The starting design was a 90-residue helical minibinder directed at a PRC-barrel domain-containing protein from Ilumatobacter. All structures and effects described here came from computational prediction, and real binding may differ.

Target sequence: MTMSINEIPRNPSESYTGHEVIGSDGETVGKVTDVVYDDTTNQPTWLVVKPGFLRAEHYAPVEGSYTTEDGNIVLPFDKQWLKAAPVASGDHVMDSGLQRDLVHHYGRSVD

Starting design: PSIRELIRAIEKLERTDSRDDLRDYLEAAAEVDRRQIAAGNIAGGMSPELRRANDELARRLKRGEPISEKEIDRFLDFADDWLERVLRNQ

Backbone model:
């Protein structure tokens, strides 16, 4: 990976945390409550998304998503696909087993 | 208490999306709604629209009609503001 001056992240979590998440079907999925980073590249890899007050948090991949002018984050799958993913723990810890399950669940467009 | 049952019911429903857990949630929610109204706490009661949706899902369950996970999800999103009001006022 080649880094240039313009590739150093400044505040990547501010691009995600607190923003609304929209599914591929155009429905609101929830809001981002946390961001998980790759330890090697220091890039955001997973979003923690909360659909509502008592609703469980779920992980969504950053890959394949995009941000609208209004700051909304659009996912390449619908809310039901996200809800089928493993539920996030309260401390949002991403161990290797959980990451493997998530990569398998989303079918990996990454690798 | 009825609110504790409501909390437990929605937590189970979130994990399972099962017909039994949906029924348990709908019954617990209706009980909390009724108690809020009986206590004179209008702000803690369901909106008329949410109450009708709650009743309609309960009737569909009794008839054995299919209720999809997507419908359950949208219904819980619709109920979210009411759930927050009830639980924060405790």
């Amino acid at each position: 990976m080649t880094m240039s001056i313009n590739e150093i992240p400044r505040n990547p979590s501010e691009s995600y945390t607190g923003h609304e998440v929209i599914g591929s079907d155009g429905e609101t999925v929830g809001k981002v409550t946390d961001v998980v980073y790759d330890d090697t590249t220091n890039q955001p890899t997973w979003l923690v998304v909360k659909p509502g007050f008592l609703r469980a948090e779920h992980y969504a991949p950053v890959e394949g998503s995009y941000t609208t002018e209004d700051g909304n984050i659009v996912l390449p799958f619908d809310k039901q696909w996200l809800k089928a993913a493993p539920v996030a723990s309260g401390d949002h810890v991403m161990d290797s087993g959980l990451q493997r399950d998530l990569v398998h669940h989303y079918g990996r467009s990454v690798d | 208490p009825s609110i504790r049952e409501l909390i437990r019911a929605i937590e189970k429903l979130e994990r399972t999306d099962s017909r039994d857990d949906l029924r348990d949630y709908l019954e617990a929610a209706a009980e909390v709604d009724r108690r809020q109204i009986a206590a004179g706490n209008i702000a803690g009661g369901m909106s008329p629209e949410l109450r009708r949706a709650n009743d309609e899902l309960a009737r569909r369950l009794k008839r054995g009609e299919p209720i999809s996970e997507k419908e359950i999800d949208r219904f819980l999103d619709f109920a979210d503001d009411w759930l927050e009001r009830v639980l924060r006022n405790q």

The binder lay with helices 1 and 4 against the target loop G52–A56 and the nearby helical target residues K79, Q80 and K83. Binder E14, D73 and D77 formed salt bridges with this basic patch, while binder K70 and R74 paired with target D25 and E27. Binder I10 and the end of helix 4 rested against the loop's hydrophobic F53 and L54. Each trial made its replacements in the incumbent, the best design up to that point, and was compared with it.

## Trial 1

D17E changed a loop residue without steady target contact. In helix 4, D80N altered a side chain that touched target G52 and hydrogen-bonded to the F53 backbone, and E84R another that touched F53. Predicted binding was weaker, and the variant could not be placed reliably. Removing acids near a basic patch may have been costly.

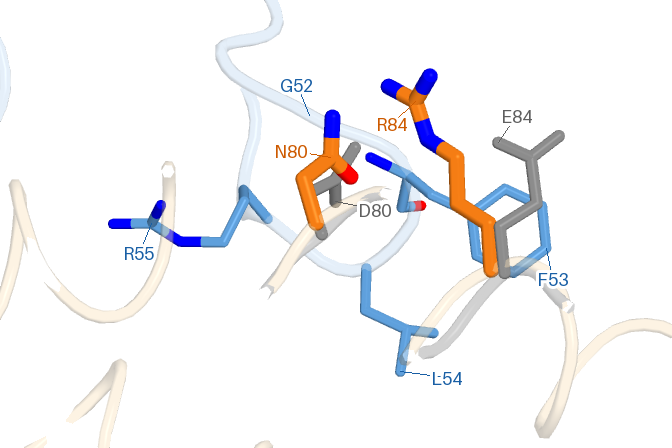
D80N and E84R, overlaid on the earlier pose near target G52–R55, with old side chains gray, new ones orange and target residues blue. Only one of the repeated predictions is pictured each time, with dashes for its possible hydrogen bonds; only those that persist from model to model count as bonds in the text.

## Trial 2

E14K reversed the charge that paired with target R55. It came with E69D, at a residue grazing target Q80, and K70V, at one touching Q80 and bridging to target D25. The model gave weaker binding and no dependable pose. Lysine facing arginine probably turned attraction into repulsion, though the lost D25 bridge could also have mattered.

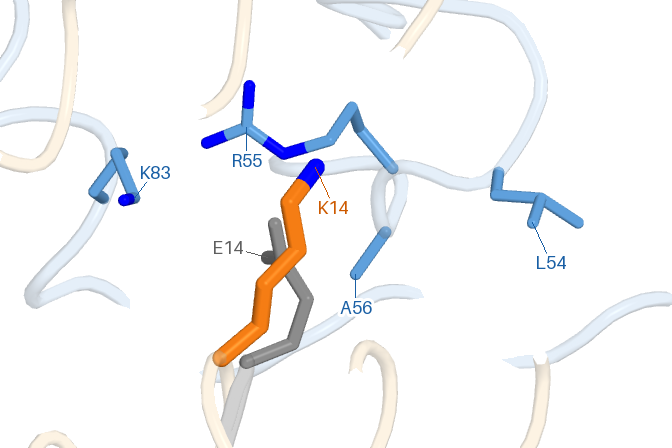
E14K, overlaid on the earlier pose near target L54, R55, A56 and K83.

## Trial 3

R74W replaced the partner of target E27, and D77T the partner of target R55 and K79. Predicted binding weakened, with the binder's position uncertain. Neither neutral side chain could preserve a salt bridge, a likely explanation.

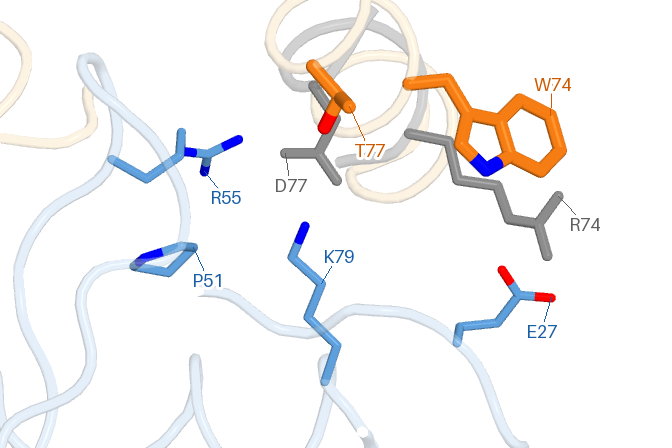
R74W and D77T with target E27, P51, R55 and K79.

## Trial 4

D73Q neutralized the aspartate bridging target R55, K79 and K83, while E84Y put an aromatic ring beside target F53. Binding was predicted to be weaker, and no clear arrangement emerged. Glutamine can hydrogen-bond, but it lacks the negative charge this cluster probably required.

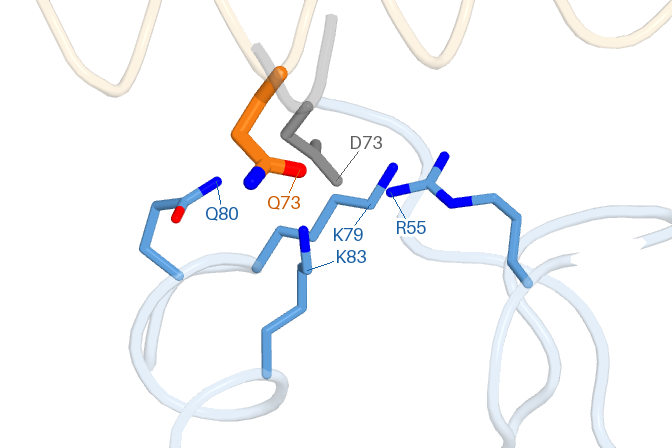
D73Q, overlaid on the earlier pose near target R55, K79, Q80 and K83.

## Trial 5

I10Q made the contact with target L54 polar, D73Y put a ring among the target's basic residues, and R88E changed a neighbor of target F53. The result was weaker predicted binding without a trustworthy pose. Losing either the hydrophobic contact or the central acid could have accounted for it.

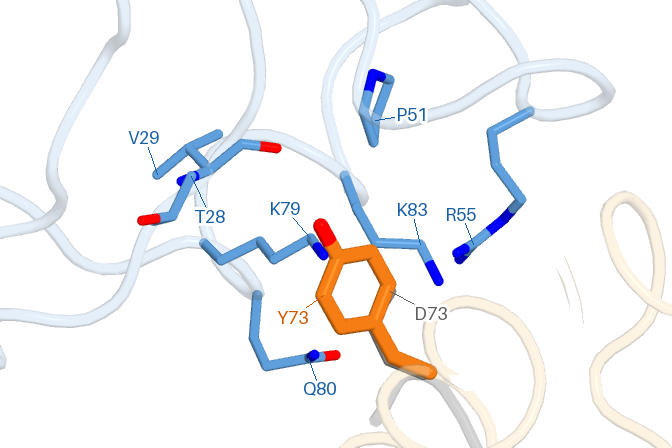
D73Y, overlaid on the earlier pose near target R55, K79, Q80 and K83.

## Trial 6

D80A and E84L exchanged the acids beside target F53 for nonpolar residues. Computed binding was weaker, and the docking was unresolved. Leucine could in principle suit a phenyl ring, but alanine could not keep the side-chain hydrogen bond to the F53 backbone.

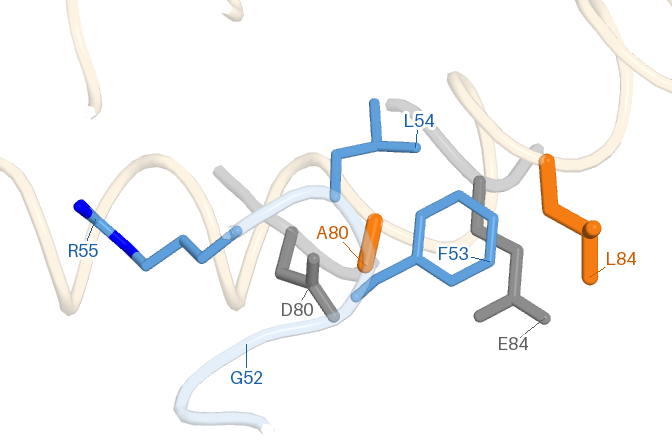
D80A and E84L with target G52–R55.

## Trial 7

E14R replaced the acid paired with target R55, and R88W enlarged a contact with target F53. Predicted binding came out weaker, with no reliable placement. As in trial 2, a positive residue 14 was probably repelled by R55.

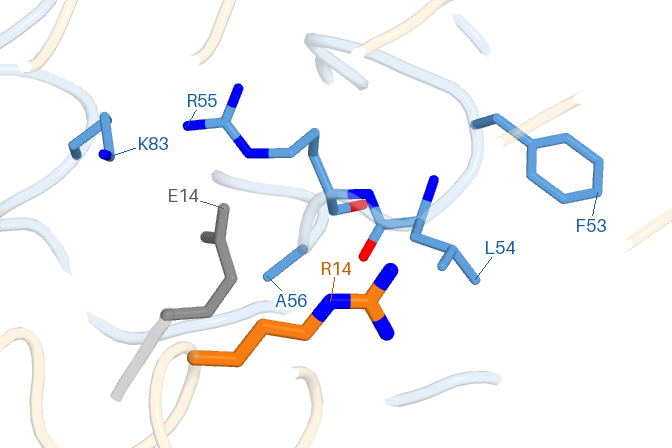
E14R, overlaid on the earlier pose near target F53–A56 and K83.

## Trial 8

E14R was next combined with D73P, changing the acids that met target R55 from helix 1 and helix 4. The model predicted weaker binding and did not settle on a complex. Beyond the lost salt bridges, proline may have distorted helix 4, since it lacks a backbone amide hydrogen.

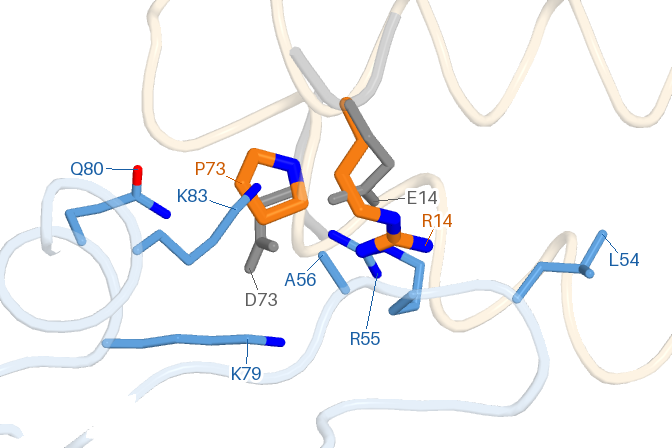
E14R and D73P, overlaid on the earlier pose near target R55, K79 and K83.

## Trial 9

E14S shortened and neutralized the partner of target R55, while D80E lengthened the acid bonded to the target F53 backbone. Predicted binding was essentially unchanged, and the incumbent was retained.

S14 only brushed target R55 and K83. E80, however, lay along target G52–R55, hydrogen-bonded to the F53 and L54 backbones and formed a salt bridge with R55. Elsewhere, the backbone of binder L76 bonded to R55, but binder D77 lost its bridge to target K79. Gains and losses plausibly canceled.

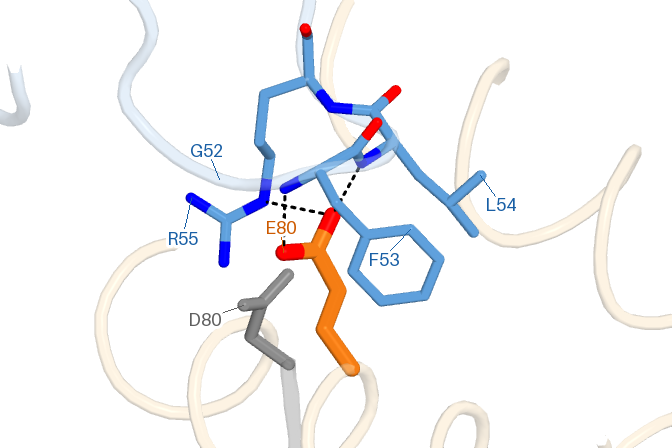
D80E with target G52–R55.

## Trial 10

E69R changed the residue grazing target Q80, and D80K reversed the charge beside the target loop. Weaker binding was predicted, and the pose was doubtful. Lysine cannot accept hydrogen bonds from backbone amides, and both replacements added positive charge near an already basic surface.

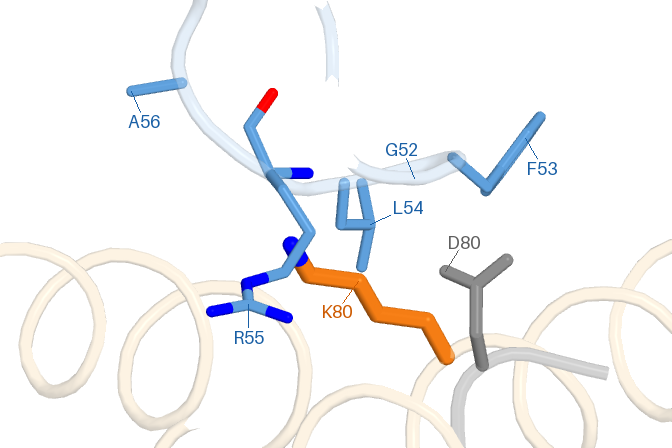
D80K, overlaid on the earlier pose near target G52–A56.

## Trial 11

R74D placed an acid opposite target E27, and E84V put a small branched residue against target F53. Predicted binding was weaker, with no credible docking. Repulsion from E27 or valine's modest helix propensity may have contributed.

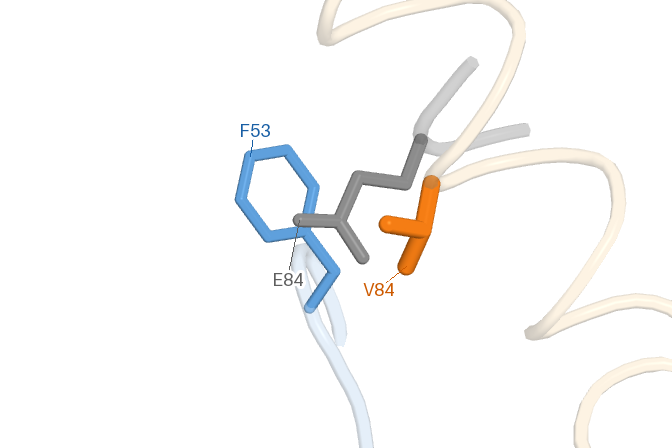
E84V with target F53.

## Trial 12

E14D shortened the acid paired with target R55, E69P changed the residue grazing target Q80, and E84Y again set a ring beside target F53. Predicted binding was much stronger, and this variant became the incumbent.

D14 kept the R55 bridge, added one to target K83 and hydrogen-bonded to the backbone of target A56, while its own backbone bonded to K83. P69 still only skimmed Q80, Y84 lay against F53, and binder R88 lost contact with F53. The richer network around D14 was a plausible cause, though no replacement was tested alone. Y84 had also appeared in trial 4, where losing D73 may have masked any benefit.

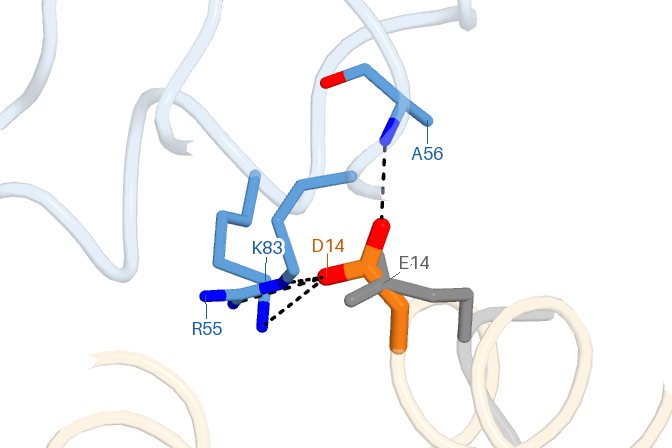
E14D with target R55, A56 and K83.

## Trial 13

I10Q, D73P and R74L replaced, respectively, the contact with target L54, the acid within the basic cluster and the partner of target E27. Binding was predicted to be far weaker, and the complex was poorly defined. The combination probably undermined both the hydrophobic and the charged contacts, with proline perhaps also bending helix 4.

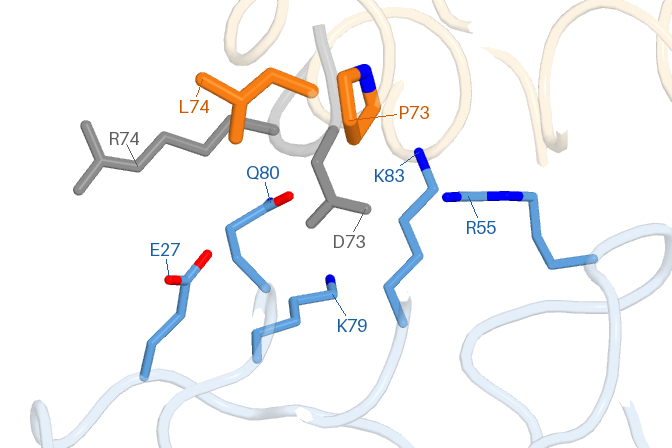
D73P and R74L with target E27, R55, K79 and K83.

## Trial 14

I10L and L76I exchanged isomeric side chains touching target L54 and R55, respectively. Predicted binding strengthened, and both were carried forward.

Each kept its partner. The backbone of binder D73 gained a hydrogen bond to R55, and binder D80 now touched L54 and bonded to its backbone, although binder L87 left target F53. The altered shapes may have seated the target loop more closely against helix 4.

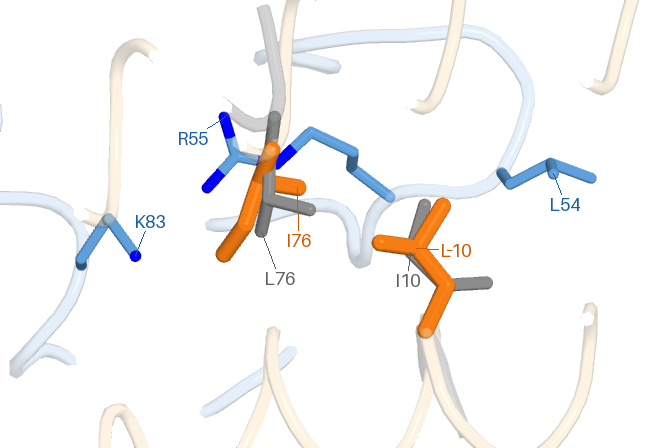
I10L and L76I with target L54, R55 and K83.

## Trial 15

E11L changed a residue at the edge of target L54, D73M removed the acid bridging target R55, K79 and K83, and I76R replaced a hydrophobic neighbor of R55. The prediction was for much weaker binding, with no secure pose. Removing a negative charge and adding a positive one beside R55 probably made the surfaces incompatible.

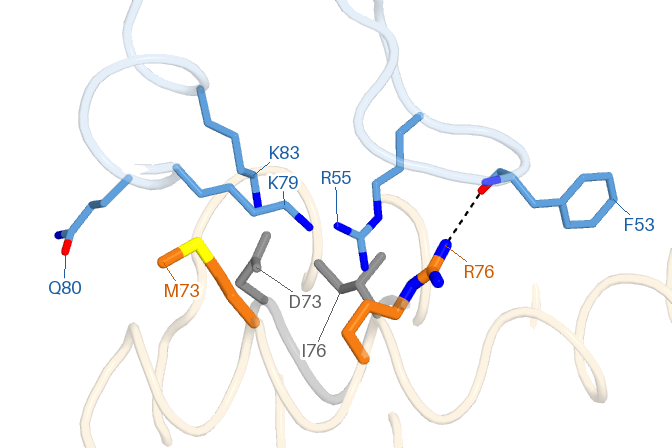
D73M and I76R with target F53, R55, K79 and K83.

## Trial 16

I7M altered a helix 1 contact with target L54, and L87R a helix 4 residue that only brushed it. Predicted binding was weaker.

Both new side chains lay against L54, but binder D80 lost its packing with target G52 and F53 and its hydrogen bond to the L54 backbone. The longer residues may have nudged the loop away from that acid.

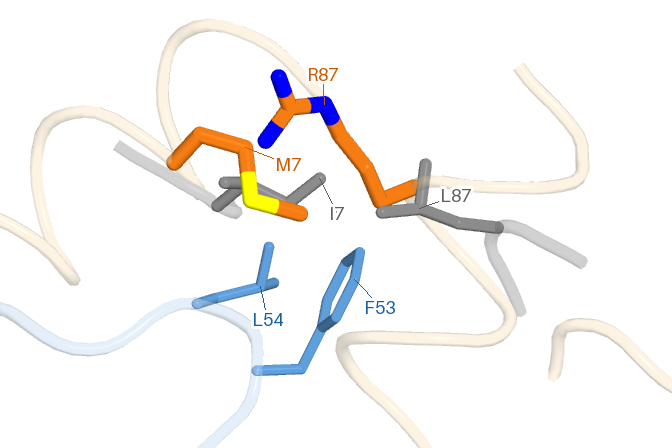
I7M and L87R with target F53 and L54.

## Trial 17

D17W replaced a loop aspartate that, in the incumbent, formed a salt bridge with target K83. L87Q made a marginal contact with target L54 polar. Computed binding was far weaker.

W17 made only glancing contact with target R55 and K83, and Q87 rested against target F53. The lost salt bridge was a likely contributor, although the contacts did not fully explain so large an effect.

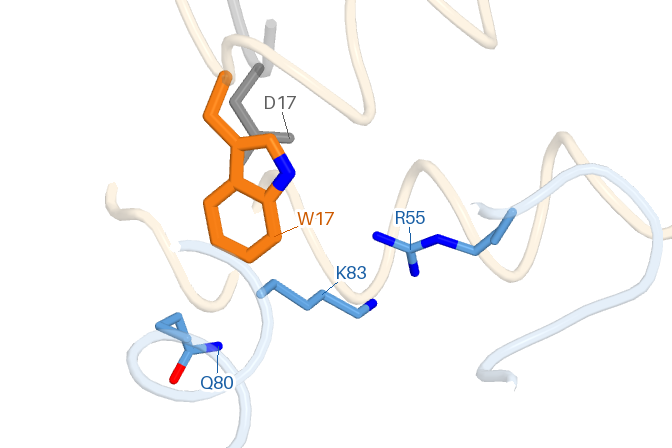
D17W with target R55, Q80 and K83.

## Trial 18

L10V shrank the side chain against target L54, and D80E lengthened the acid bonded to the target F53 and L54 backbones. Predicted binding was stronger, and the variant became the incumbent.

V10 still touched L54, while E80 kept those hydrogen bonds and added a salt bridge to target R55. Binder E11 and R15 gained packing with target L54 and A56, respectively, and binder R74 lost its bridge to target E27. Glutamate's reach probably helped, this time with an acid still present at position 14, but its effect was not separated from valine's.

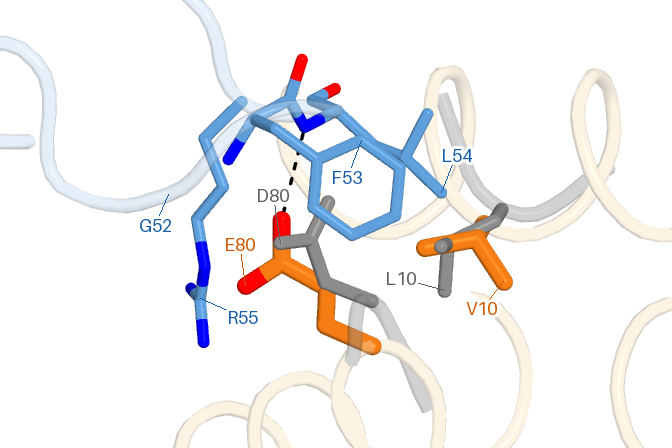
L10V and D80E with target G52–R55.

## What the predictions favored

The trial 18 variant was the best design overall. It differed from the start by I10V, E14D, E69P, L76I, D80E and E84Y, and had a confidently modelled interface and much stronger predicted binding.

Final design: PSIRELIRAVEKLDRTDSRDDLRDYLEAAAEVDRRQIAAGNIAGGMSPELRRANDELARRLKRGEPISPKEIDRFIDFAEDWLYRVLRNQ

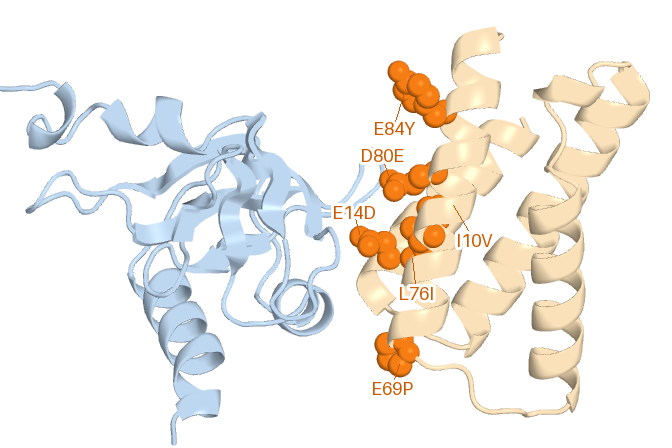
The final complex, with the target pale blue, the binder pale orange and side chains differing from the start as orange spheres.

The predictions favored a binder that surrounded target R55 with acids: aspartate at 14, also reaching target K83; aspartate at 73, reaching target K79 and K83; aspartate at 77, reaching K79; and glutamate at 80, also bonding to the loop backbone. Nonpolar contacts completed the site, with an aliphatic residue at 10 against target L54, isoleucine at 76 along R55 and tyrosine at 84 against target F53. The bridge from binder R74 to target E27 appeared dispensable.

Predicted binding was weaker in every variant that removed the acid at 73, 77 or 80, placed a positive charge at 14 or 76, or introduced glutamine at 10, tryptophan at 17 or a polar residue at 87. Because these replacements always came with others, the evidence was firmest for the general pattern: the predictions favored keeping carboxylates around the target's basic patch, hydrophobic surfaces against its F53 and L54, and added positive charge away from both.